# Side-chain recognition of a Pseudomonas tail fiber assembly protein by a minibinder

A surface that mixes nonpolar and acidic groups poses a problem for any partner, which must cover the hydrocarbon without stranding charges or hydrogen-bonding groups away from water. The site studied here, on a tail fiber assembly protein from Pseudomonas, was of this kind. A helix presented proline, alanine and glutamine, while a neighboring loop carried a run of hydrophobic residues, a tryptophan and two carboxylates.

The target sequence, possibly a single domain of the protein: MITLHILVPDLPPQEELPPPALDPVVAAQNQIAHLRAEADYAIRHLQDAVDIDDATAAELTTLKACKKYRVALSRVPEQEGYPLAIDWPAAS

The starting binder, of 86 residues: SPPSRADLERFMRNFRYTIEMILRDRAANGGGAGADDDEDEAFTRAALRAFRRVFRRKFPDAPDLADAAVARARAIILDVIRLVKQ

This is the structural model for those sequences.
Amino acid sequence: MITLHILVPDLPPQEELPPPALDPVVAAQNQIAHLRAEADYAIRHLQDAVDIDDATAAELTTLKACKKYRVALSRVPEQEGYPLAIDWPAAS
Amino acid sequence: SPPSRADLERFMRNFRYTIEMILRDRAANGGGAGADDDEDEAFTRAALRAFRRVFRRKFPDAPDLADAAVARARAIILDVIRLVKQ
């Protein structure tokens, strides 16, 4: 006994036209988070060596590179092609 | 000066990686029940527009390569769509 104006109550259609950006944005956010977590793990190990005054010059260089990589990851959403054409920073 | 071959191939690999990531995520999480041909066409148009814009920014000295690169990018998108729907 649904009635009404055009003789049917208007339940909101469940069909959303997904904006193409929403699905790709979630995918990109998940990948950024994944890559960030890998960098954080590597930094934690290198930082431990620094904290005990046992880091080599190579480890200090690698630590700086990992931190630069994390910064580049944080800037991915600012890229002109985000989220459909991403220039992924290189880990190494 | 024209881009090196290595730079172009890295750019194309990054594009394929991004498209695979997006389309696999779409299949797994949202509309797994058959993105229809119209959704795939809309995605393809938006992705190619973004690709051309970024290509021109990244390789401003090689505008003559843009159409060929876009053709390769279209082939990548179609291939990934087919792969994900298997």

All structures were generated by a model, and every effect on binding was predicted from those structures rather than measured.

At the start, the binder's first helix spanned both parts of the site. Its Y17, M21, I22 and D25 reached the target helix, while R10, F15 and T18 met the target loop between L84 and W88. The binder's second helix lay against the same loop and offered basic side chains to target E80 and D87. Each mutant was made from the working design, meaning the best binder up to that point, and all edits were to the binder.

1. R57H gave a poorer predicted binder and was set aside. On the second helix, R57 had formed a salt bridge with target E80. Histidine is shorter and mostly uncharged, but the mutant could not be placed reliably on the target, so it was unclear whether the cost came from losing that pairing or from introducing the ring.

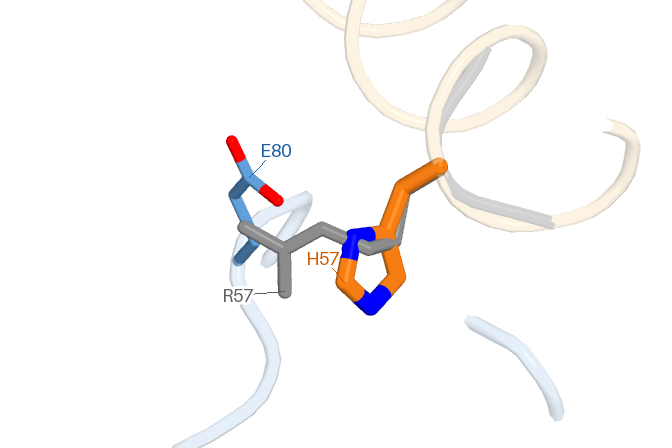
R57H overlaid on the earlier design's pose near target E80, with the old side chain in gray, the new one in orange and the target in blue. In every panel, a dashed line is a polar contact in that particular model; the text goes by what most predictions agree on, which may be fewer bonds.

2. T18M was predicted to be severely damaging. T18, on the first helix, had rested against target L84 and I86 and hydrogen-bonded to W88. No dependable binding geometry emerged for the mutant. Methionine lacks the hydroxyl and needs more room, which suggested a closely fitted site suited to a small, partly polar residue. Threonine stayed.

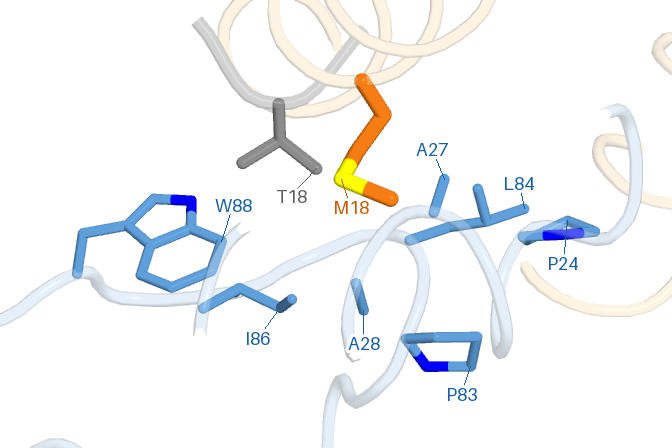
T18M among target residues including L84, I86 and W88.

3. I22V was expected to hurt, and was not kept. The first-helix isoleucine had touched both P24 on the target helix and L84 on the target loop. Valine, one carbon smaller, may have spanned that gap less well in this design, although the modelled complex was too uncertain to show it.

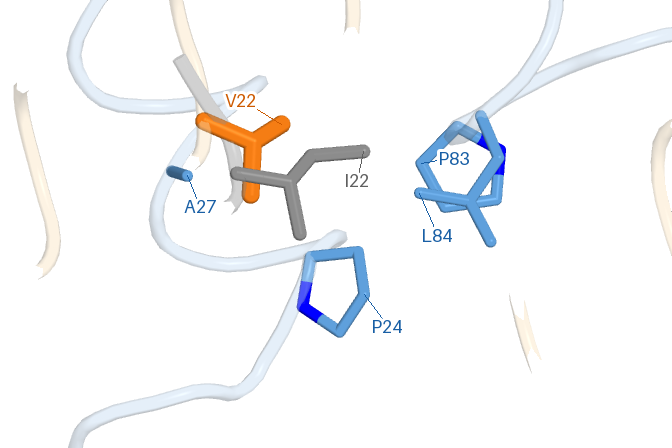
I22V with target P24, A27, P83 and L84.

4. F15S made the design less likely to bind, by the model, and was dropped. The ring of F15 had extended from the first helix to cover target A85. The mutant's placement was unresolved, but a small polar serine would probably have left the alanine's methyl group poorly covered.

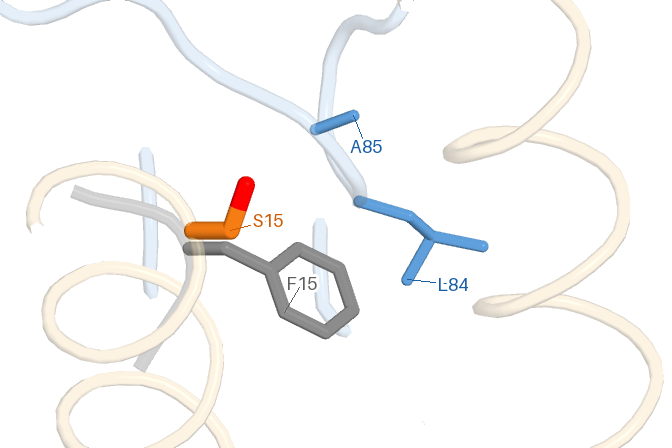
F15S beside target L84 and A85.

5. R10Q, M21Q and D25H together gave a far poorer predicted binder, and none was retained. All lay on the first helix. R10 had paired with target D87 and hydrogen-bonded to the W88 backbone, M21 had lain against target A27, A28, Q31 and W88, and D25 had touched target A27. Removing a positive charge and making a nonpolar contact polar were both plausible costs. With simultaneous edits and no trustworthy pose, however, none could be singled out.

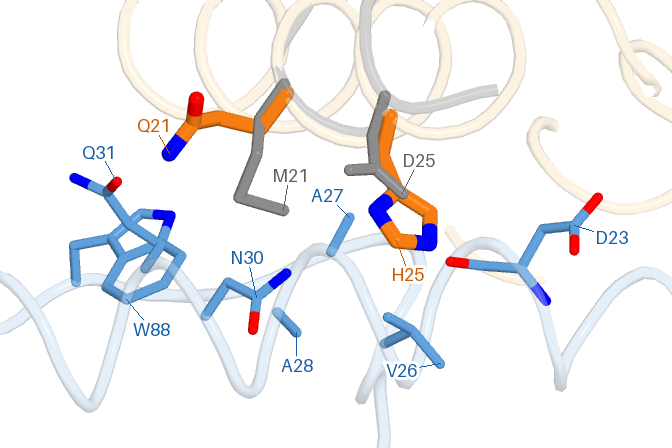
D25H and M21Q overlaid on the earlier design's pose, with target residues including V26, A27, Q31 and W88.

6. N14L was predicted to destabilize the complex greatly and was discarded. N14, on the first helix, had only grazed target I86, D87 and W88, so its contacts did little to explain the size of the effect, and the mutant had no well-defined pose. Leucine cannot make side-chain hydrogen bonds, and may have suited the nearby carboxylate and backbone less well than an amide.

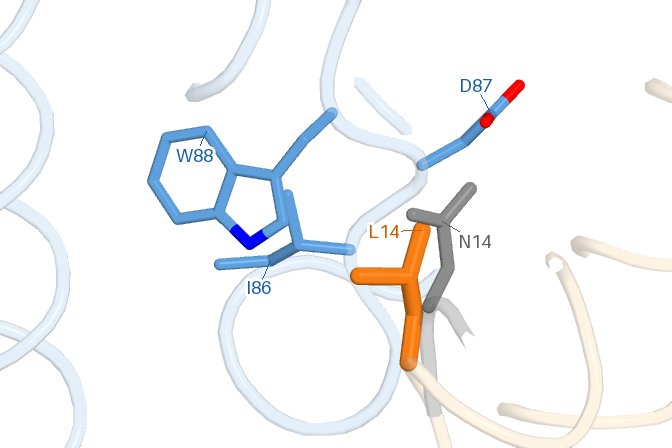
N14L next to target I86, D87 and W88.

7. F11L gave a much better predicted binder, which became the working design. Neither residue at this first-helix position kept a consistent contact with the target. Elsewhere, binder K58 gained packing against target D87, and binder R53 lost its salt bridge to target E80. These shifts did not account for so large a gain. The smaller leucine may have acted indirectly, by changing how the binder's helices settled.

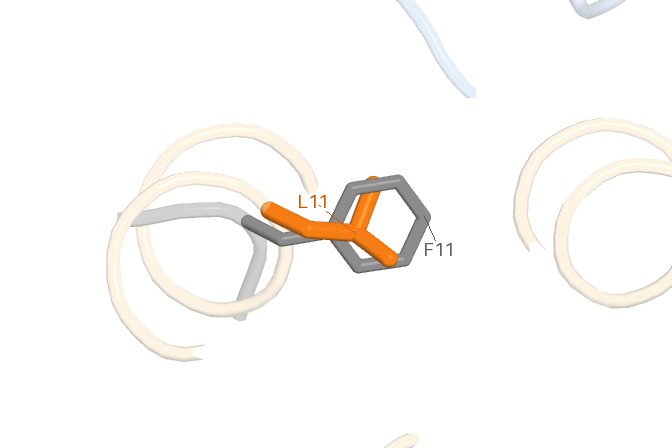
F11L, with no target residue near enough to be drawn.

8. I22V, now in the design carrying L11, was predicted to be damaging. Valine remained against target P24 but no longer reached target L84, whereas isoleucine had touched both. The extra carbon therefore seemed useful where it was needed to connect the target's helix and loop, and isoleucine was retained.

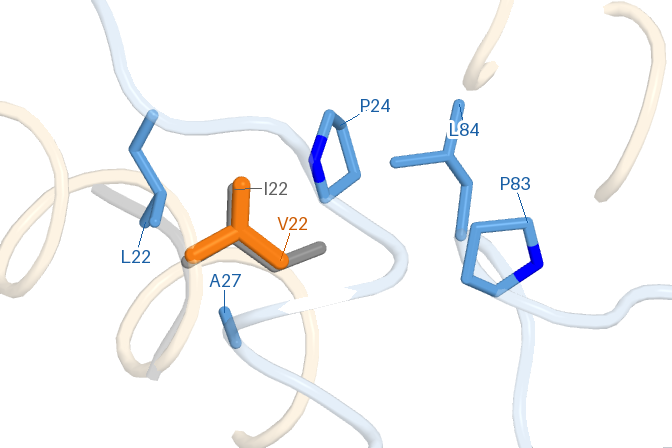
I22V near target residues including P24, A27 and L84.

9. M21I was predicted to be advantageous and was carried forward. Isoleucine preserved the contacts with target A27, Q31 and W88 while giving up the one with A28. The benefit thus did not come from reaching more residues. A branched side chain with fewer rotatable bonds may have fitted the patch at a lower cost in flexibility.

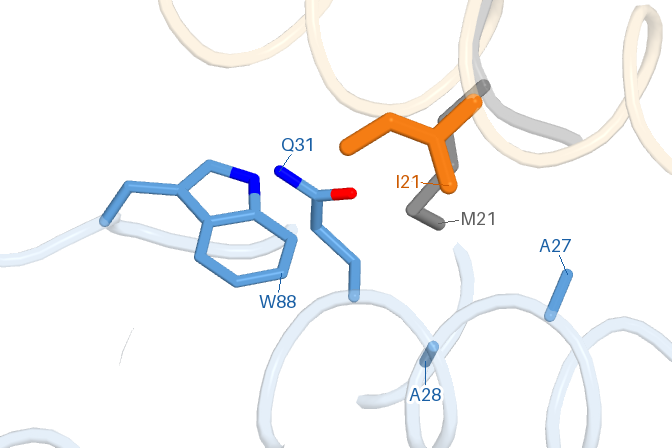
M21I with target A27, A28, Q31 and W88.

10. A47I left the design far less likely to bind, by the model, and was rejected. The methyl group of A47, on the second helix, had sat against target L84, and no convincing complex was obtained with isoleucine there. The larger, branched side chain probably crowded the leucine or the binder residues around it.

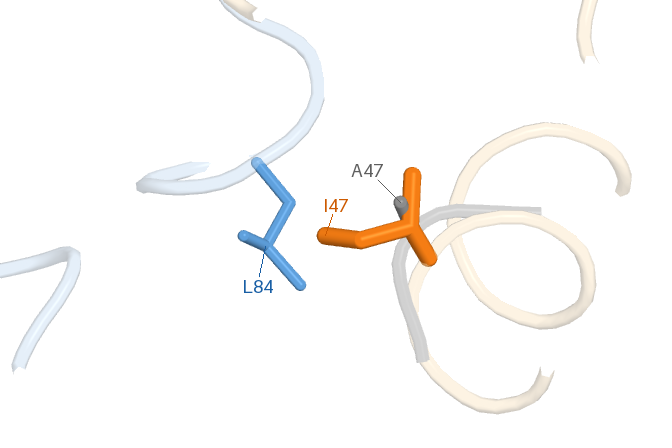
A47I overlaid on the earlier design's pose beside target L84.

11. I21H was expected to hurt badly, so isoleucine remained. Histidine still touched target Q31 and made a hydrogen bond to the backbone of A27, but the packing against A27 and W88 disappeared. The new polar bond apparently could not repay the loss of an aliphatic surface fitted between the alanine and the tryptophan.

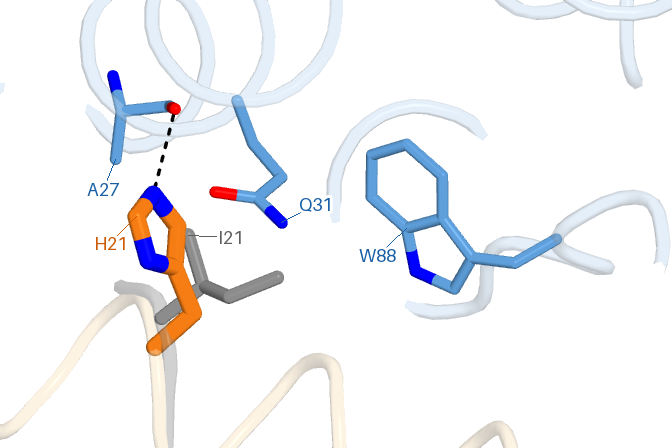
I21H with target A27, Q31 and W88.

12. Y17R was predicted to stabilize the complex and entered the working design. On the first helix, Y17 had hydrogen-bonded to target Q31 and leaned on W88, and arginine kept only the tryptophan contact. Binder R10 also lost its salt bridge to target D87 and its hydrogen bond to the W88 backbone. These losses left the improvement unexplained, though removing the bulky ring may have eased the fit.

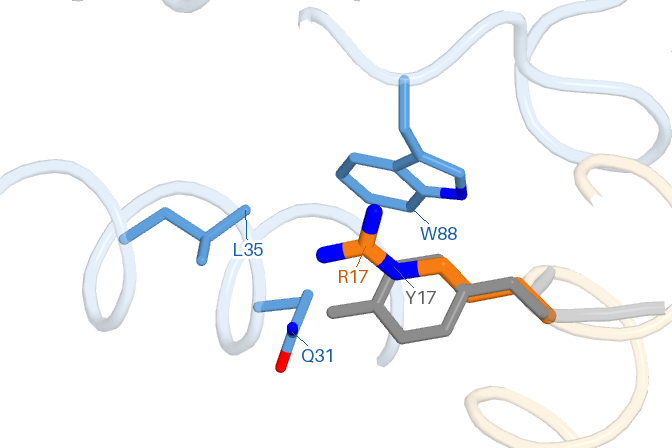
Y17R near target Q31, L35 and W88.

13. D25H, F51I and R57K were together expected to help, and all were adopted. H25 touched target V26 as well as A27, extending the coverage of the target helix. On the binder's second helix, I51 settled against target A85, which phenylalanine had only brushed, and K57 kept the salt bridge to target E80 while adding packing against it.

Other contacts shifted too. Binder R10 regained its salt bridge to target D87 as binder K58 lost its own, binder L11 came against target D87, and binder N14 formed a hydrogen bond to the backbone of target W88. The gain could be assigned only to the combination.

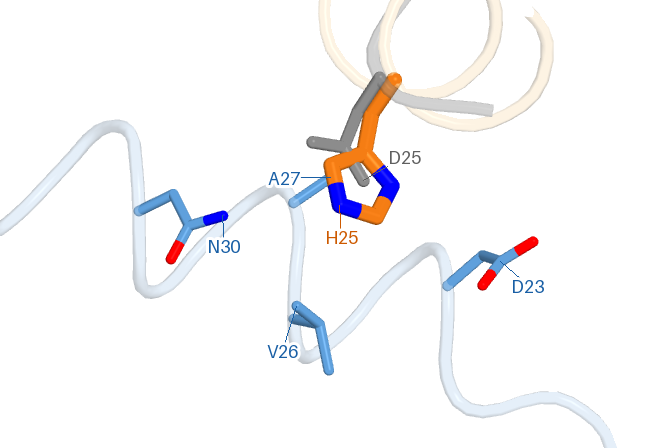
D25H with target D23, V26, A27 and N30.

14. A47G was predicted to be tolerated, with no clear gain, and alanine was kept. In this working design A47 only skimmed target L84, as did glycine, while binder V54 lost its contact with target E80 in the mutant. Taken with A47I, the result suggested that leaving room at position 47 mattered more than supplying a methyl group.

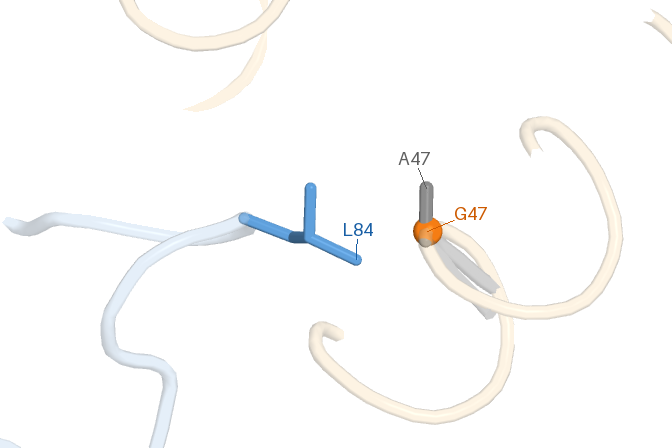
A47G beside target L84.

15. R17V produced a design about as likely to bind, by the model, and arginine stayed. Both side chains rested on target W88. Since a small neutral residue served equally well, the earlier benefit of Y17R probably owed more to the removal of tyrosine than to the added positive charge.

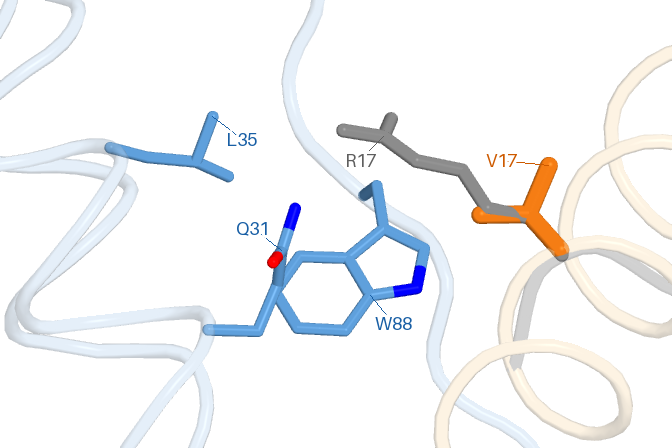
R17V near target Q31, L35 and W88.

16. I22V, made in this later working design, was expected neither to help nor to hurt, and was not adopted. Valine now reached both target P24 and L84, and binder A47 also closed onto target L84. The contrast with mutant 8 suggested that the shorter residue sufficed when its surroundings let it keep both contacts.

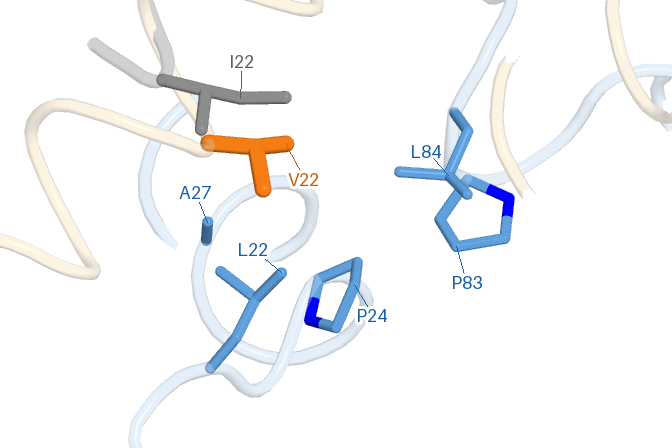
I22V among target residues including P24, P83 and L84.

17. K57A left predicted binding essentially unchanged, and lysine was retained. Alanine still touched target E80 but could not form the salt bridge. That ion pair appeared dispensable here, perhaps because binder R53 also paired with the glutamate. Loss of charge alone was therefore a doubtful explanation for the earlier cost of R57H.

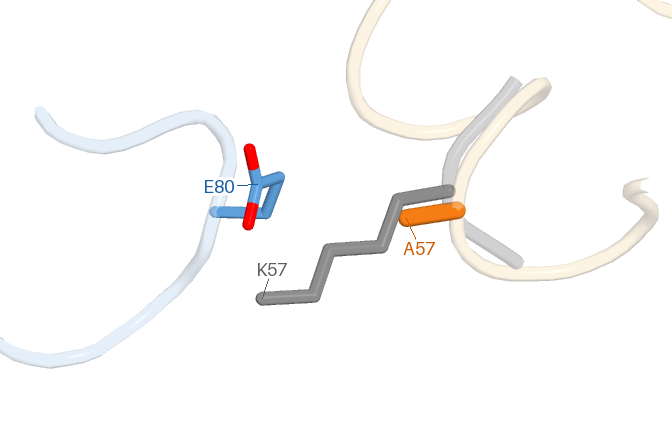
K57A beside target E80.

18. R10Q, L11F and R17Y were together predicted to be strongly destabilizing, and the working design stood. Q10 made no lasting target contact where arginine had paired with target D87. F11 touched target D87 as leucine had, and Y17 stayed against target W88 and restored the hydrogen bond to Q31. Nearby, binder N14 lost its packing against target D87, binder T18 its hydrogen bond to the target I86 backbone, and binder I21 its contact with target W88. The mutant reversed two favorable edits and seemed to unseat the first helix, but the share of each change was unknown.

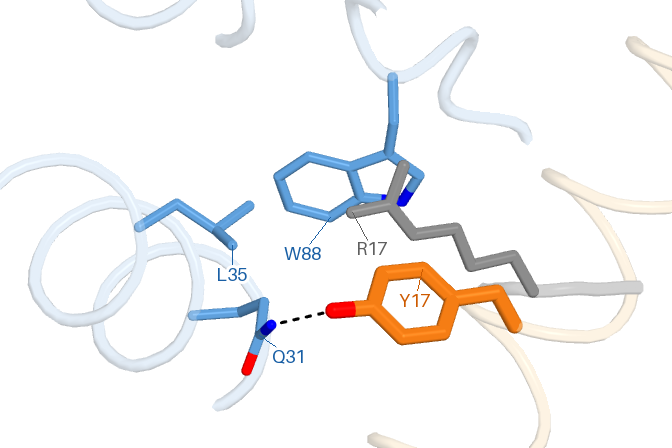
R17Y with target Q31, L35 and W88.

19. N14Y yielded a much poorer predicted binder and was not kept. By this stage N14 lay against target D87 and W88, with hydrogen bonds to the aspartate and to the tryptophan's backbone. The model could not position the tyrosine mutant with any assurance. Together with N14L, this pointed to a tight polar site with little tolerance for larger, more hydrophobic residues.

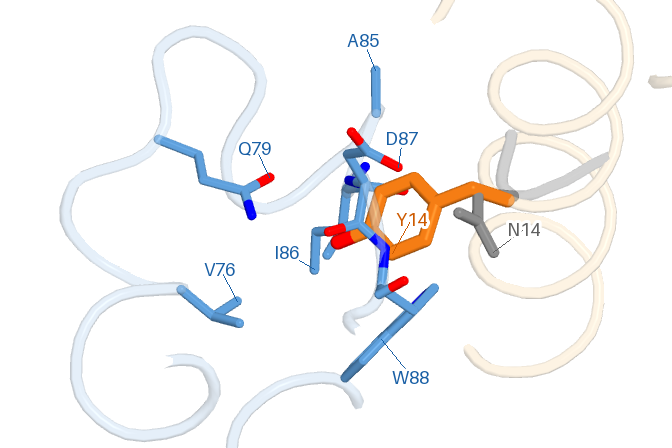
N14Y overlaid on the earlier design's pose, with target residues including I86, D87 and W88.

The best design overall was mutant 13, which carried F11L, Y17R, M21I, D25H, F51I and R57K. It was a far better predicted binder than the starting design, and its interface was modelled with confidence.

Its sequence: SPPSRADLERLMRNFRRTIEIILRHRAANGGGAGADDDEDEAFTRAALRAIRRVFRKKFPDAPDLADAAVARARAIILDVIRLVKQ

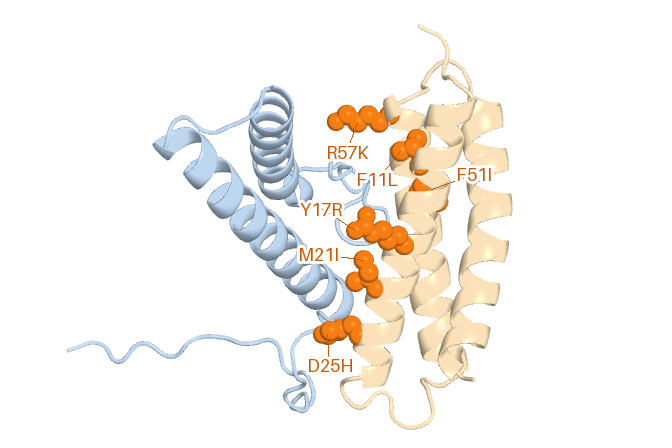
The whole final complex, with the target in pale blue, the binder in pale orange and the side chains that differ from the start as orange spheres.

For this target, the predictions favored a first helix with compact polar residues at the center of its binding face. Binder N14 and T18 supplied hydrogen bonds to the target loop from I86 to W88, and the larger or more hydrophobic replacements tried were heavily penalized. Around them, nonpolar side chains were preferred: F15 over target A85, I21 against target A27, Q31 and W88, and I22 between target P24 and L84. Serine at 15 and histidine at 21 were disfavored, and valine at 22 was tolerated only where it kept both contacts. Leucine was much preferred to phenylalanine at 11, while position 17 could meet target W88 with arginine or valine and did less well with tyrosine.

On the binder's second helix, the predictions favored a small residue at 47, leaving room for target L84. Binder H25, I51 and K57 were supported only as a group. Basic residues faced target E80 and D87, but individual salt bridges could be lost without predicted harm, although histidine at 57 was disfavored. The changes most clearly to be avoided were added bulk at binder positions 14, 18 and 47, and the exchange of aliphatic packing for a polar ring at 21.